Mutating a minibinder against an N4 Gp49/Sf6 Gp66 family protein

A phenylalanine on one of the target's strands sits between two helices of the starting binder, with side chains from both gathered around it. The target is an N4 Gp49/Sf6 Gp66 family protein from Hyphomicrobiales, possibly a single domain of it, and the binder has 94 residues. All structures and effects here come from comparing computed models, and none is measured.

Target sequence: MVDGTDLARAHASADETKLETELQAKGLTAPRLTPDLIDACIVSEAYHVFPGTTLTVCALTLRNGFIVTGTSAAASPENFDRSIGEQIARKNAREQIWAFEGYLLRERLSAAQAEARGQDDAVRVA

Starting binder: GKLTKPQEEFIELGEELAKLMAKESPELGKILAKNVKVLRKLLEKEYEKKNSKEFSEENIKKVKKEIEEKIKSPLGLVAAIQIFNKFQQKILLS

Modelled complex:
């Protein structure tokens, strides 16, 4: 069986990978979301370019049903590229998932505490 | 669970933003509407979060005013959605 780990990895940035390595080297490995887990939270993406502008908005839908948004804009129409605008907007939307990190971690800890009371396996919280 | 008045006002604000976004992009409008439905169900289910300090009448009036100023222009709509999402994040983190 092939899981979705490789898809999540395709979206991780080099800066995020560097940070994860540094945290592990410093022994700061208490339960937390990793770049791969952040990417695994994303179930779909959608884009819109506002007519007559260089403003692109990206909405990423998360597994828990919430969304994060990000934007991009070129300084002038001559520099606008739709693909680049979408990539930047997506990157900025993805950065907002880290703002949900505390909520997601609390959900995982709550599931682990329930598991410790009477079950062999951890219960994953969506 | 029944929503408090400030919670209902916040949900209605999200529904209005979804309608405005649907005029620009039906797809993004639907996505925002689903997010607001999820938020409503969460608030109805989690009573303790209903009474967080973030859902005071004063805070909701401030968020509503800020969003209403932004939605006066098409470009401001994205900013308004981001303000809504930031407030939603505070609720989830509290």

That phenylalanine is the target's Phe66. The site extends across its sheet to His48, the loop residue Phe50 and a helix bearing Phe100, Tyr103 and Arg106. Each mutant is built on and compared with the baseline, the best binder so far.

All told, the p.Gln89Ile variant is predicted to bind the target more weakly. On the binder's fourth helix, isoleucine rests against the target's Phe100 just as glutamine does, but the hydrogen bond from the binder's Leu92 backbone to the target's Arg106 disappears. A side chain branched so near the backbone may fit poorly here. The baseline stays.

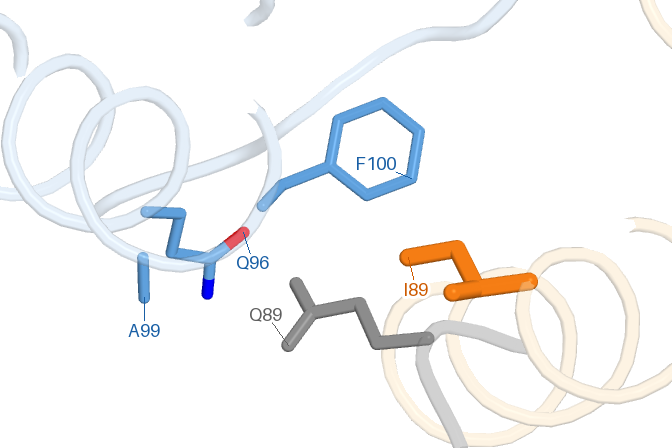
The p.Gln89Ile site beside the target's Gln96, Ala99 and Phe100, with the old side chain gray, the new one orange and target residues blue. Dashes in these pictures mark polar contacts in a single prediction; the description keeps to bonds found in a majority of the models.

After p.Leu28Ile, the binder is expected to bind much as before. This second-helix position keeps the target's Ala46 and trades His48 for Tyr47 and Ala59, so either hydrophobic shape seems acceptable. The binder's Leu92 again loses its bond to the target's Arg106, suggesting that this loss alone costs little. The mutation is not kept.

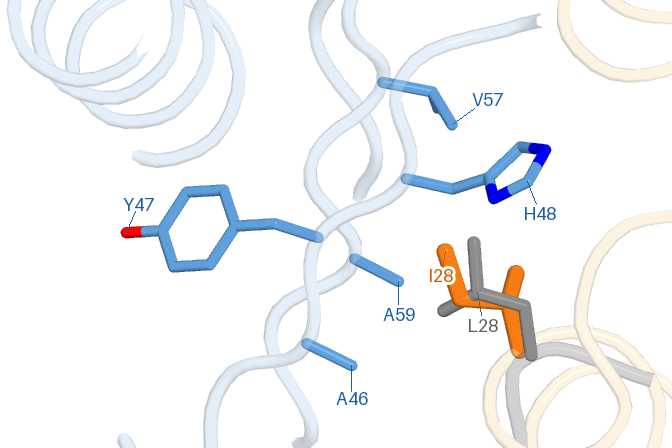
Position 28 in p.Leu28Ile, with the target's Ala46, Tyr47, His48, Val57 and Ala59.

The p.Leu42Ser+p.Ser94Leu change hurts predicted binding. The binder's Leu42 lies against the target's Phe66, whereas serine makes no lasting contact. At the binder's tip, Leu94 gives up serine's faint touch on the target's Arg106, and the Leu92 backbone bond goes too. Uncovering the aromatic ring is a plausible cause, though the mutations are not separated. Both are dropped.

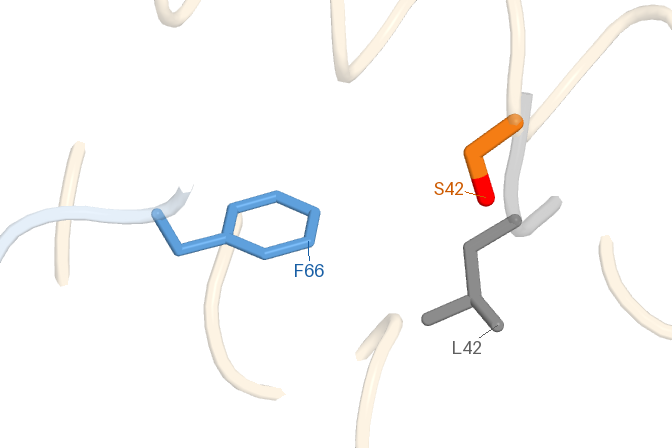
The p.Leu42Ser mutation next to the target's Phe66.

The modelled complex with the p.Gln88Leu variant holds together far less tightly than the baseline. The binder's Gln88, on the fourth helix, leans on the target's Phe66. Leucine might seem a natural partner for that ring, but the mutant cannot be placed reliably on the target, so there are no new contacts to interpret. Glutamine stays, its length or polar tip perhaps being needed.

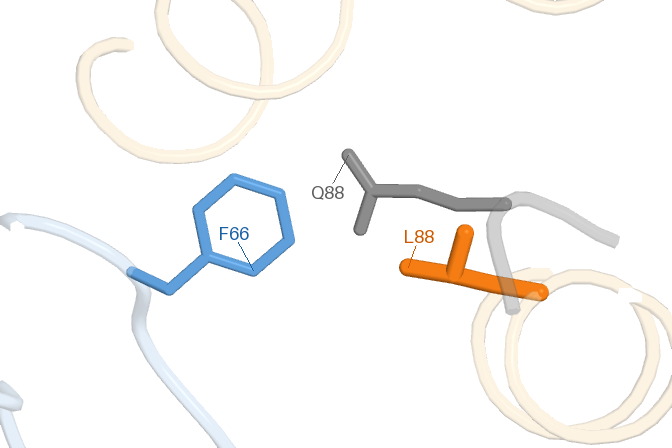
Position 88 in p.Gln88Leu, with the target's Phe66.

All told, p.Asn35Gly is computed to bind much more weakly. Asn35, on the binder's second helix, sits against the target's Phe66 and Ile67, while glycine only grazes Gly65 and Ile67. A turn along, the binder's Leu39 also leaves that phenylalanine. Removing the side chain probably opens a gap and may loosen the helix, so asparagine is retained.

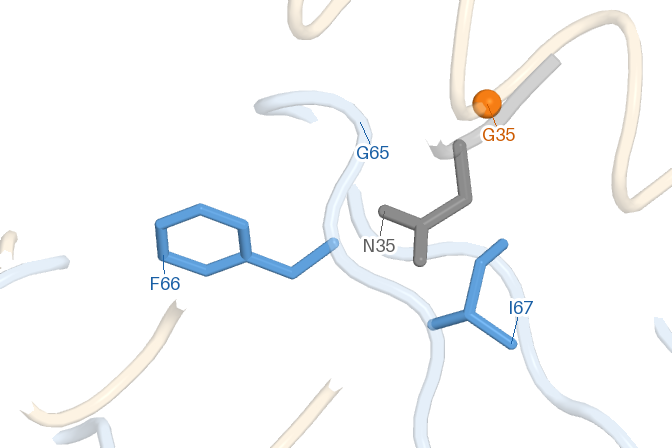
The p.Asn35Gly mutation opposite the target's Gly65, Phe66 and Ile67.

After p.Leu92Tyr, the model suggests looser binding. Leu92, near the end of the binder's fourth helix, nestles among the target's Phe66, Phe100 and Tyr103. Tyrosine keeps Phe66 and Tyr103 but loses Phe100 and the backbone bond to Arg106, and the binder's Leu39 slips off the target's Phe66. Another ring may be too bulky for this aromatic cluster. Leucine stays.

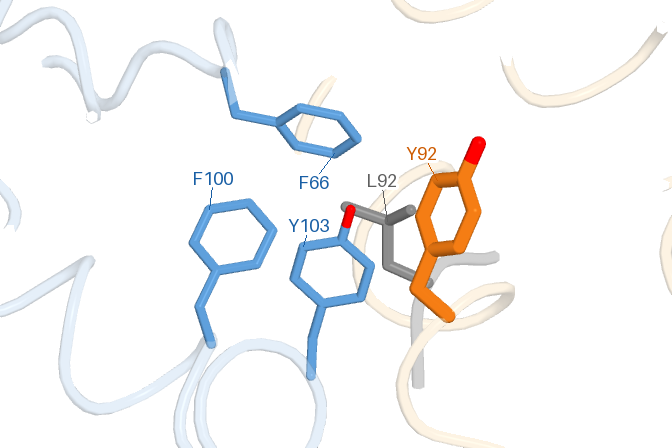
Position 92 in p.Leu92Tyr, among the target's Phe66, Phe100 and Tyr103.

The p.Gln82Val change badly hurts predicted binding. The binder's Gln82, on the fourth helix, only brushes the target's Thr69, Gly70 and Thr71. Valine reaches just Thr69, and the binder's Leu92 loses its backbone bond. Such light contacts hardly explain the size of the effect, although a long polar side chain may suit this polar stretch of strand. The mutant is discarded.

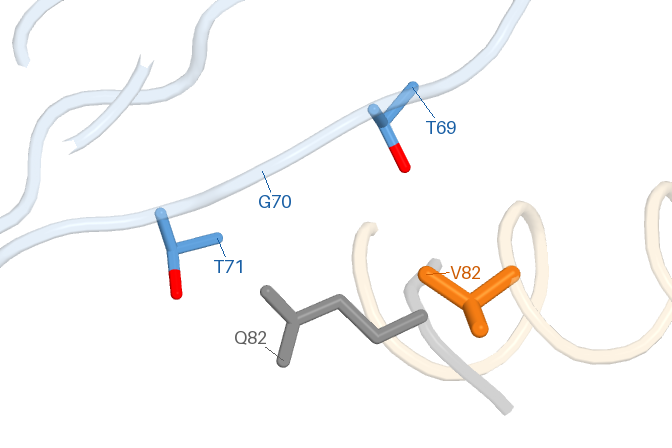
The p.Gln82Val mutation facing the target's Thr69, Gly70 and Thr71.

The complex with the p.Leu28Gln variant is predicted to be far weaker than the baseline. Leucine covers the target's Ala46 and His48, but with glutamine no dependable binding arrangement emerges. Since isoleucine is tolerated, the position probably needs a nonpolar side chain, and burying an amide there may be costly. The baseline is unchanged.

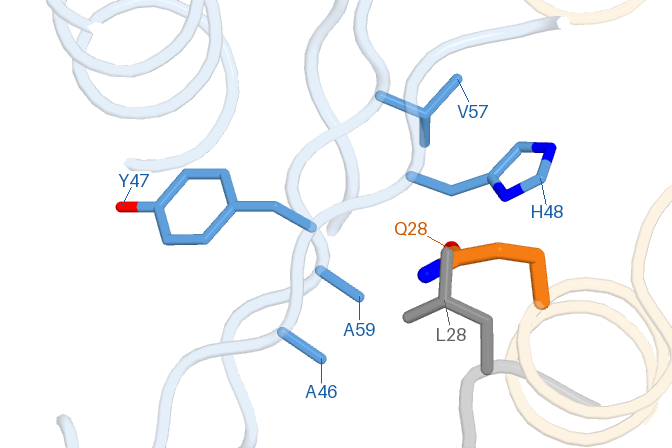
Position 28 in p.Leu28Gln, with the target's Ala46, Tyr47, His48, Val57 and Ala59.

All told, p.Ile31Met+p.Leu75Gly binds much more weakly in the model. On the binder's second helix, Met31 keeps isoleucine's contact with the target's Ile67 and adds Ala46, Ala59 and Thr61. On the fourth, Gly75 abandons leucine's hold on the target's Thr53 and only skims Leu55. The glycine may cost both packing and helix stability, but its share is unknown, and neither mutation is kept.

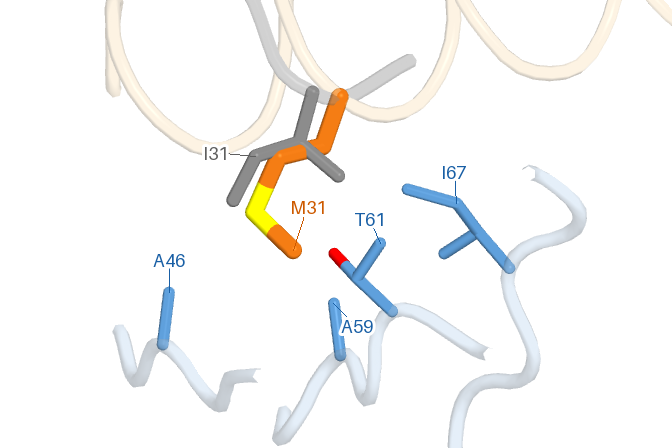
The p.Ile31Met mutation with the target's Ala46, Ala59, Thr61 and Ile67.

After p.Val38Ser+p.Lys86Leu, the binder is expected to bind far more loosely. Valine on the second helix spans the target's Gly65 and Phe66, while serine retains only Phe66. Binder position 86 grazes the target's Gln96 either way, and the binder's Leu75 parts from the target's Leu55. A small hydroxyl side chain may cover this patch poorly, though losing the lysine could also matter. Both are set aside.

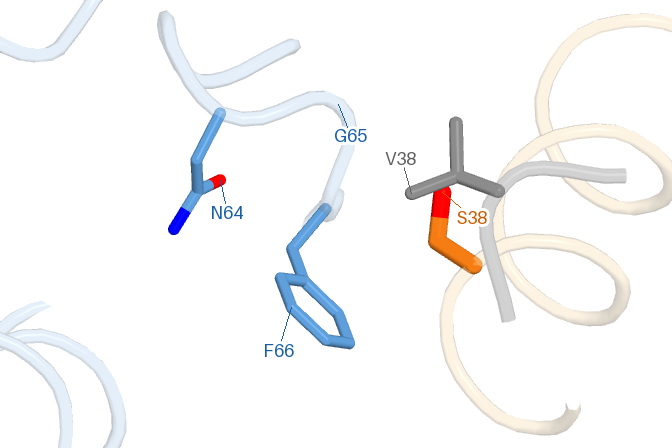
The p.Val38Ser mutation beside the target's Asn64, Gly65 and Phe66.

The p.Glu27Met+p.Gln89Leu change sharply hurts computed binding. The binder's Met27 meets the target's Ala46 as glutamate does, and its Leu89 meets the target's Phe100 as glutamine does, so the contacts offer no explanation. Simply making these positions more hydrophobic is not enough, and the baseline stands.

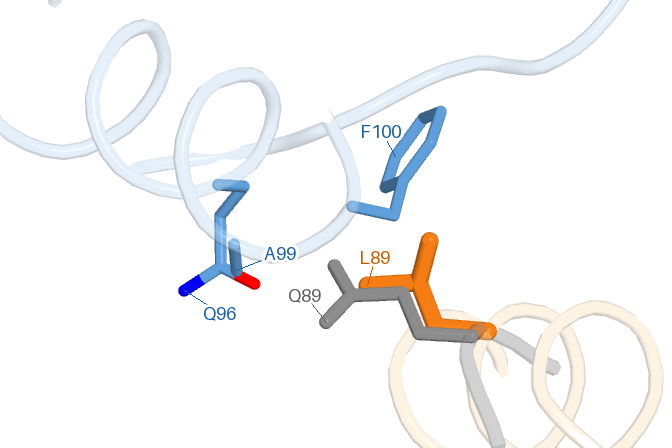
The p.Gln89Leu mutation with the target's Gln96, Ala99 and Phe100.

The complex with the p.Asn85Val+p.Gln89Met variant is predicted to be tighter than the baseline. On the binder's fourth helix, Asn85 only brushes the target's Ile67 and Thr69, whereas valine settles against Ile67, a good hydrophobic match. Met89 keeps the target's Phe100, and being unbranched and flexible it may fit better than isoleucine or leucine. Elsewhere the binder's Glu24 gains a backbone hydrogen bond to the target's His48, while its Leu75 loses the target's Leu55. Neither mutation can be credited alone, and together they form the new baseline.

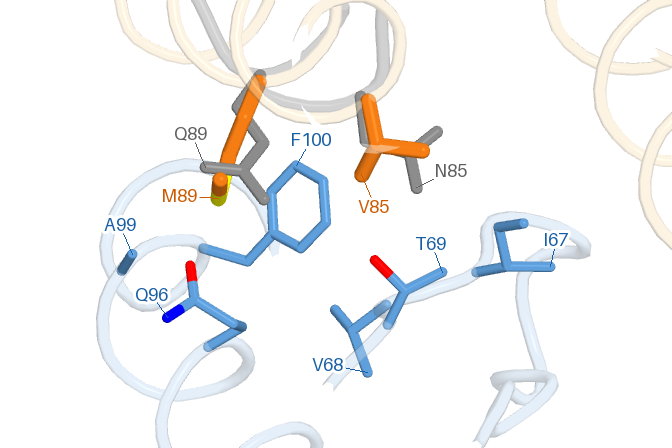
The p.Asn85Val+p.Gln89Met pair with the target's Ile67, Val68, Thr69, Gln96, Ala99 and Phe100.

All told, the p.Val78Ala variant is predicted to bind more strongly. Valine on the fourth helix touches the target's Phe50, Leu55 and Val57, and alanine keeps only Phe50. However, the binder's Gln82 now hydrogen-bonds to the backbone of the target's Thr69, and the binder's Leu93 backbone bonds to the target's Arg106, although the Glu24 backbone bond is lost. The smaller side chain may let the helix seat more closely. The mutation joins the baseline.

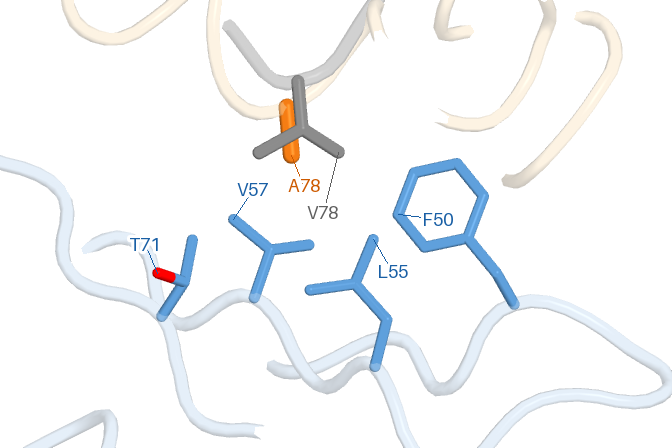
Position 78 in p.Val78Ala, with the target's Phe50, Leu55, Val57 and Thr71.

After p.Ile83Leu, modelled binding is about the same. Neither side chain at this fourth-helix position makes lasting contact with the target, so a conservative swap has little to alter. It is not carried forward.

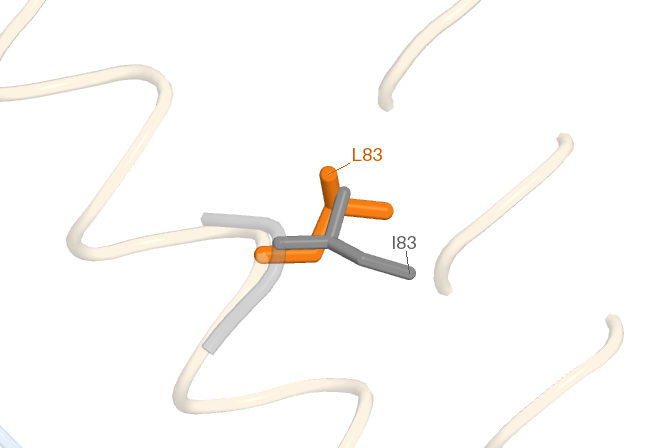
The p.Ile83Leu mutation, with no target residue near enough to draw.

The p.Val38Ile+p.Lys50Arg change is neutral for predicted binding. The binder's Ile38 covers the target's Gly65 and Phe66 as valine does, consistent with a patch that accepts either branched hydrophobic residue. Binder position 50, in a loop, stays clear of the target. Neither mutation is adopted.

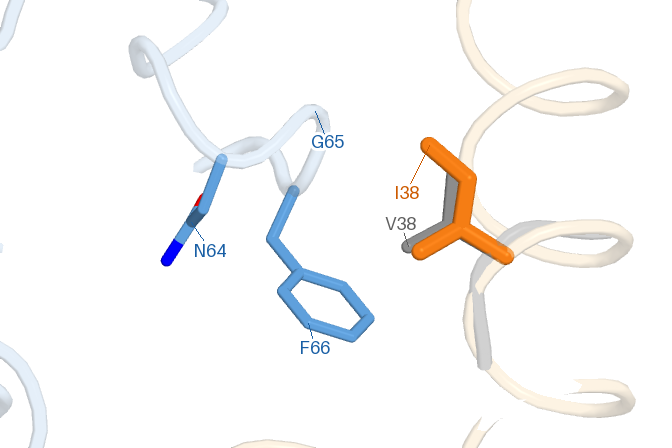
The p.Val38Ile mutation beside the target's Asn64, Gly65 and Phe66.

The computed complex with p.Pro26Glu+p.Lys50Arg is about as tight as the baseline. Position 26, early in the binder's second helix, has no persistent target contact as proline or glutamate. The binder's Arg50 now comes near the target's Arg106, where like charges could repel, but no net penalty shows. The baseline stays.

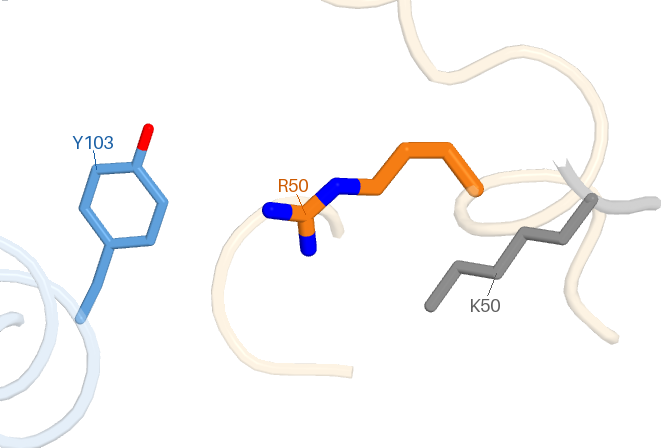
The p.Lys50Arg mutation near the target's Tyr103, with the old binder overlaid on the new pose.

All told, p.Leu93Ala is expected to bind no differently. The binder's Leu93 lies across the target's Phe100, Gly102 and Tyr103. Alanine gives these up but keeps the backbone bond to Arg106, while the neighbouring binder residue, Leu92, loses its own. Side-chain packing at this end of the helix seems to contribute little. Leucine remains.

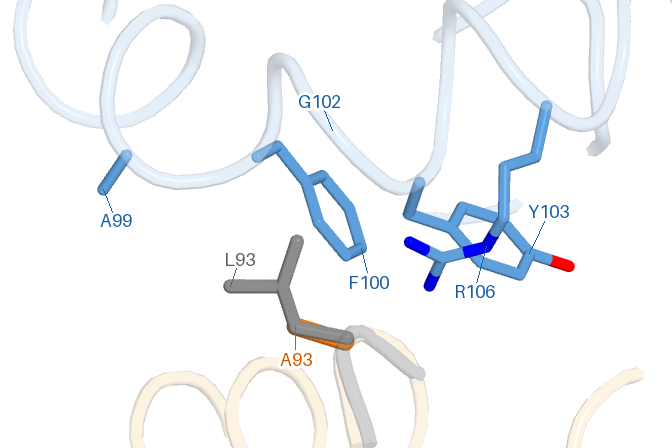
Position 93 in p.Leu93Ala, with the target's Ala99, Phe100, Gly102, Tyr103 and Arg106.

After p.Leu28Ile+p.Leu39Met, the binder is predicted to bind as before. Its Ile28 keeps the target's Ala46 and swaps His48 for Tyr47, and its Met39 takes over leucine's contact with the target's Phe66. The binder's Asn35 loses that ring and a hydrogen bond to the backbone of the target's Ile67, and Leu93 loses its backbone bond. Preserved hydrophobic coverage may be what absorbs these losses. The pair is not kept.

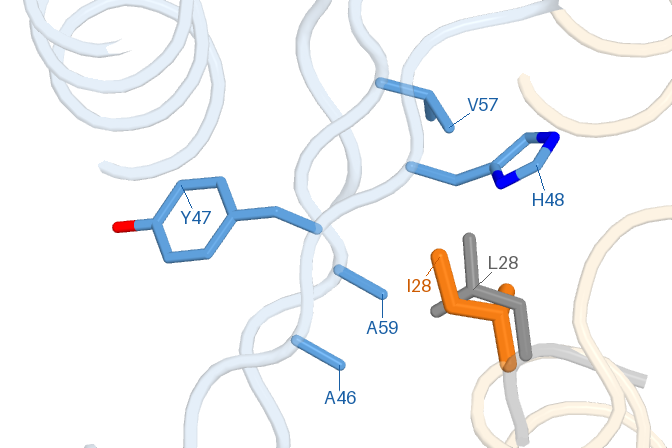
The p.Leu28Ile mutation with the target's Ala46, Tyr47, His48, Val57 and Ala59.

The p.Lys50Arg change on its own is neutral in the model. Both residues are positively charged and neither engages the target, and the binder's Leu93 loses its backbone bond without evident cost. This suggests that the earlier partners, p.Val38Ile and p.Pro26Glu, are close to neutral too. The baseline holds.

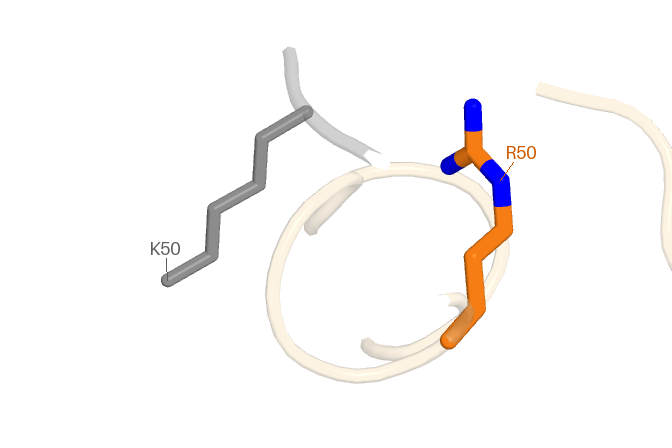
The p.Lys50Arg mutation, with the old binder overlaid on the new pose and no target residue near enough to draw.

The best design is p.Val78Ala+p.Asn85Val+p.Gln89Met, with all its mutations on the fourth helix. It is predicted to bind far better than the starting binder, and its interface is modelled with confidence.

Final binder: GKLTKPQEEFIELGEELAKLMAKESPELGKILAKNVKVLRKLLEKEYEKKNSKEFSEENIKKVKKEIEEKIKSPLGLAAAIQIFVKFQMKILLS

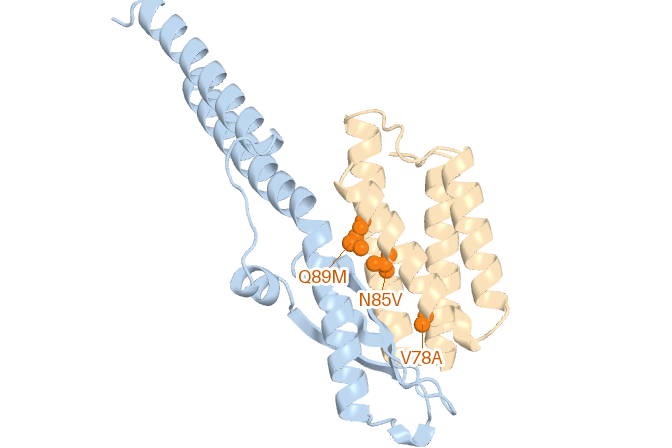
The whole final complex, with the target pale blue, the binder pale orange and the side chains that differ from the start as orange spheres.

The predictions favor a binder that encloses the target's Phe66 with Asn35, Val38, Leu39, Leu42, Gln88 and Leu92. Binder positions 35 and 88 do better with their amides than with glycine and leucine respectively, position 38 accepts valine or isoleucine, and position 92 prefers leucine to tyrosine. Over the target's Ala46, binder position 28 wants leucine or isoleucine, while the binder's Met21 and Glu24, both untested, cover the target's His48 and Phe50.

Along the fourth helix, the models favor a small alanine at 78 against the target's Phe50, and glutamine at 82 to reach the backbone of the target's Thr69. They also favor valine at 85 on the target's Ile67, paired with methionine at 89 on its Phe100. Binder positions 26, 50, 83 and 93 tolerate the replacements tried. The models argue against a polar amide at 28, valine at 82, isoleucine at 89 and, less certainly, glycine or serine in place of the hydrophobic residues at 38, 42 and 75. Added hydrophobicity or extra contacts do not by themselves improve predicted binding, and the fit of each side chain appears to matter more.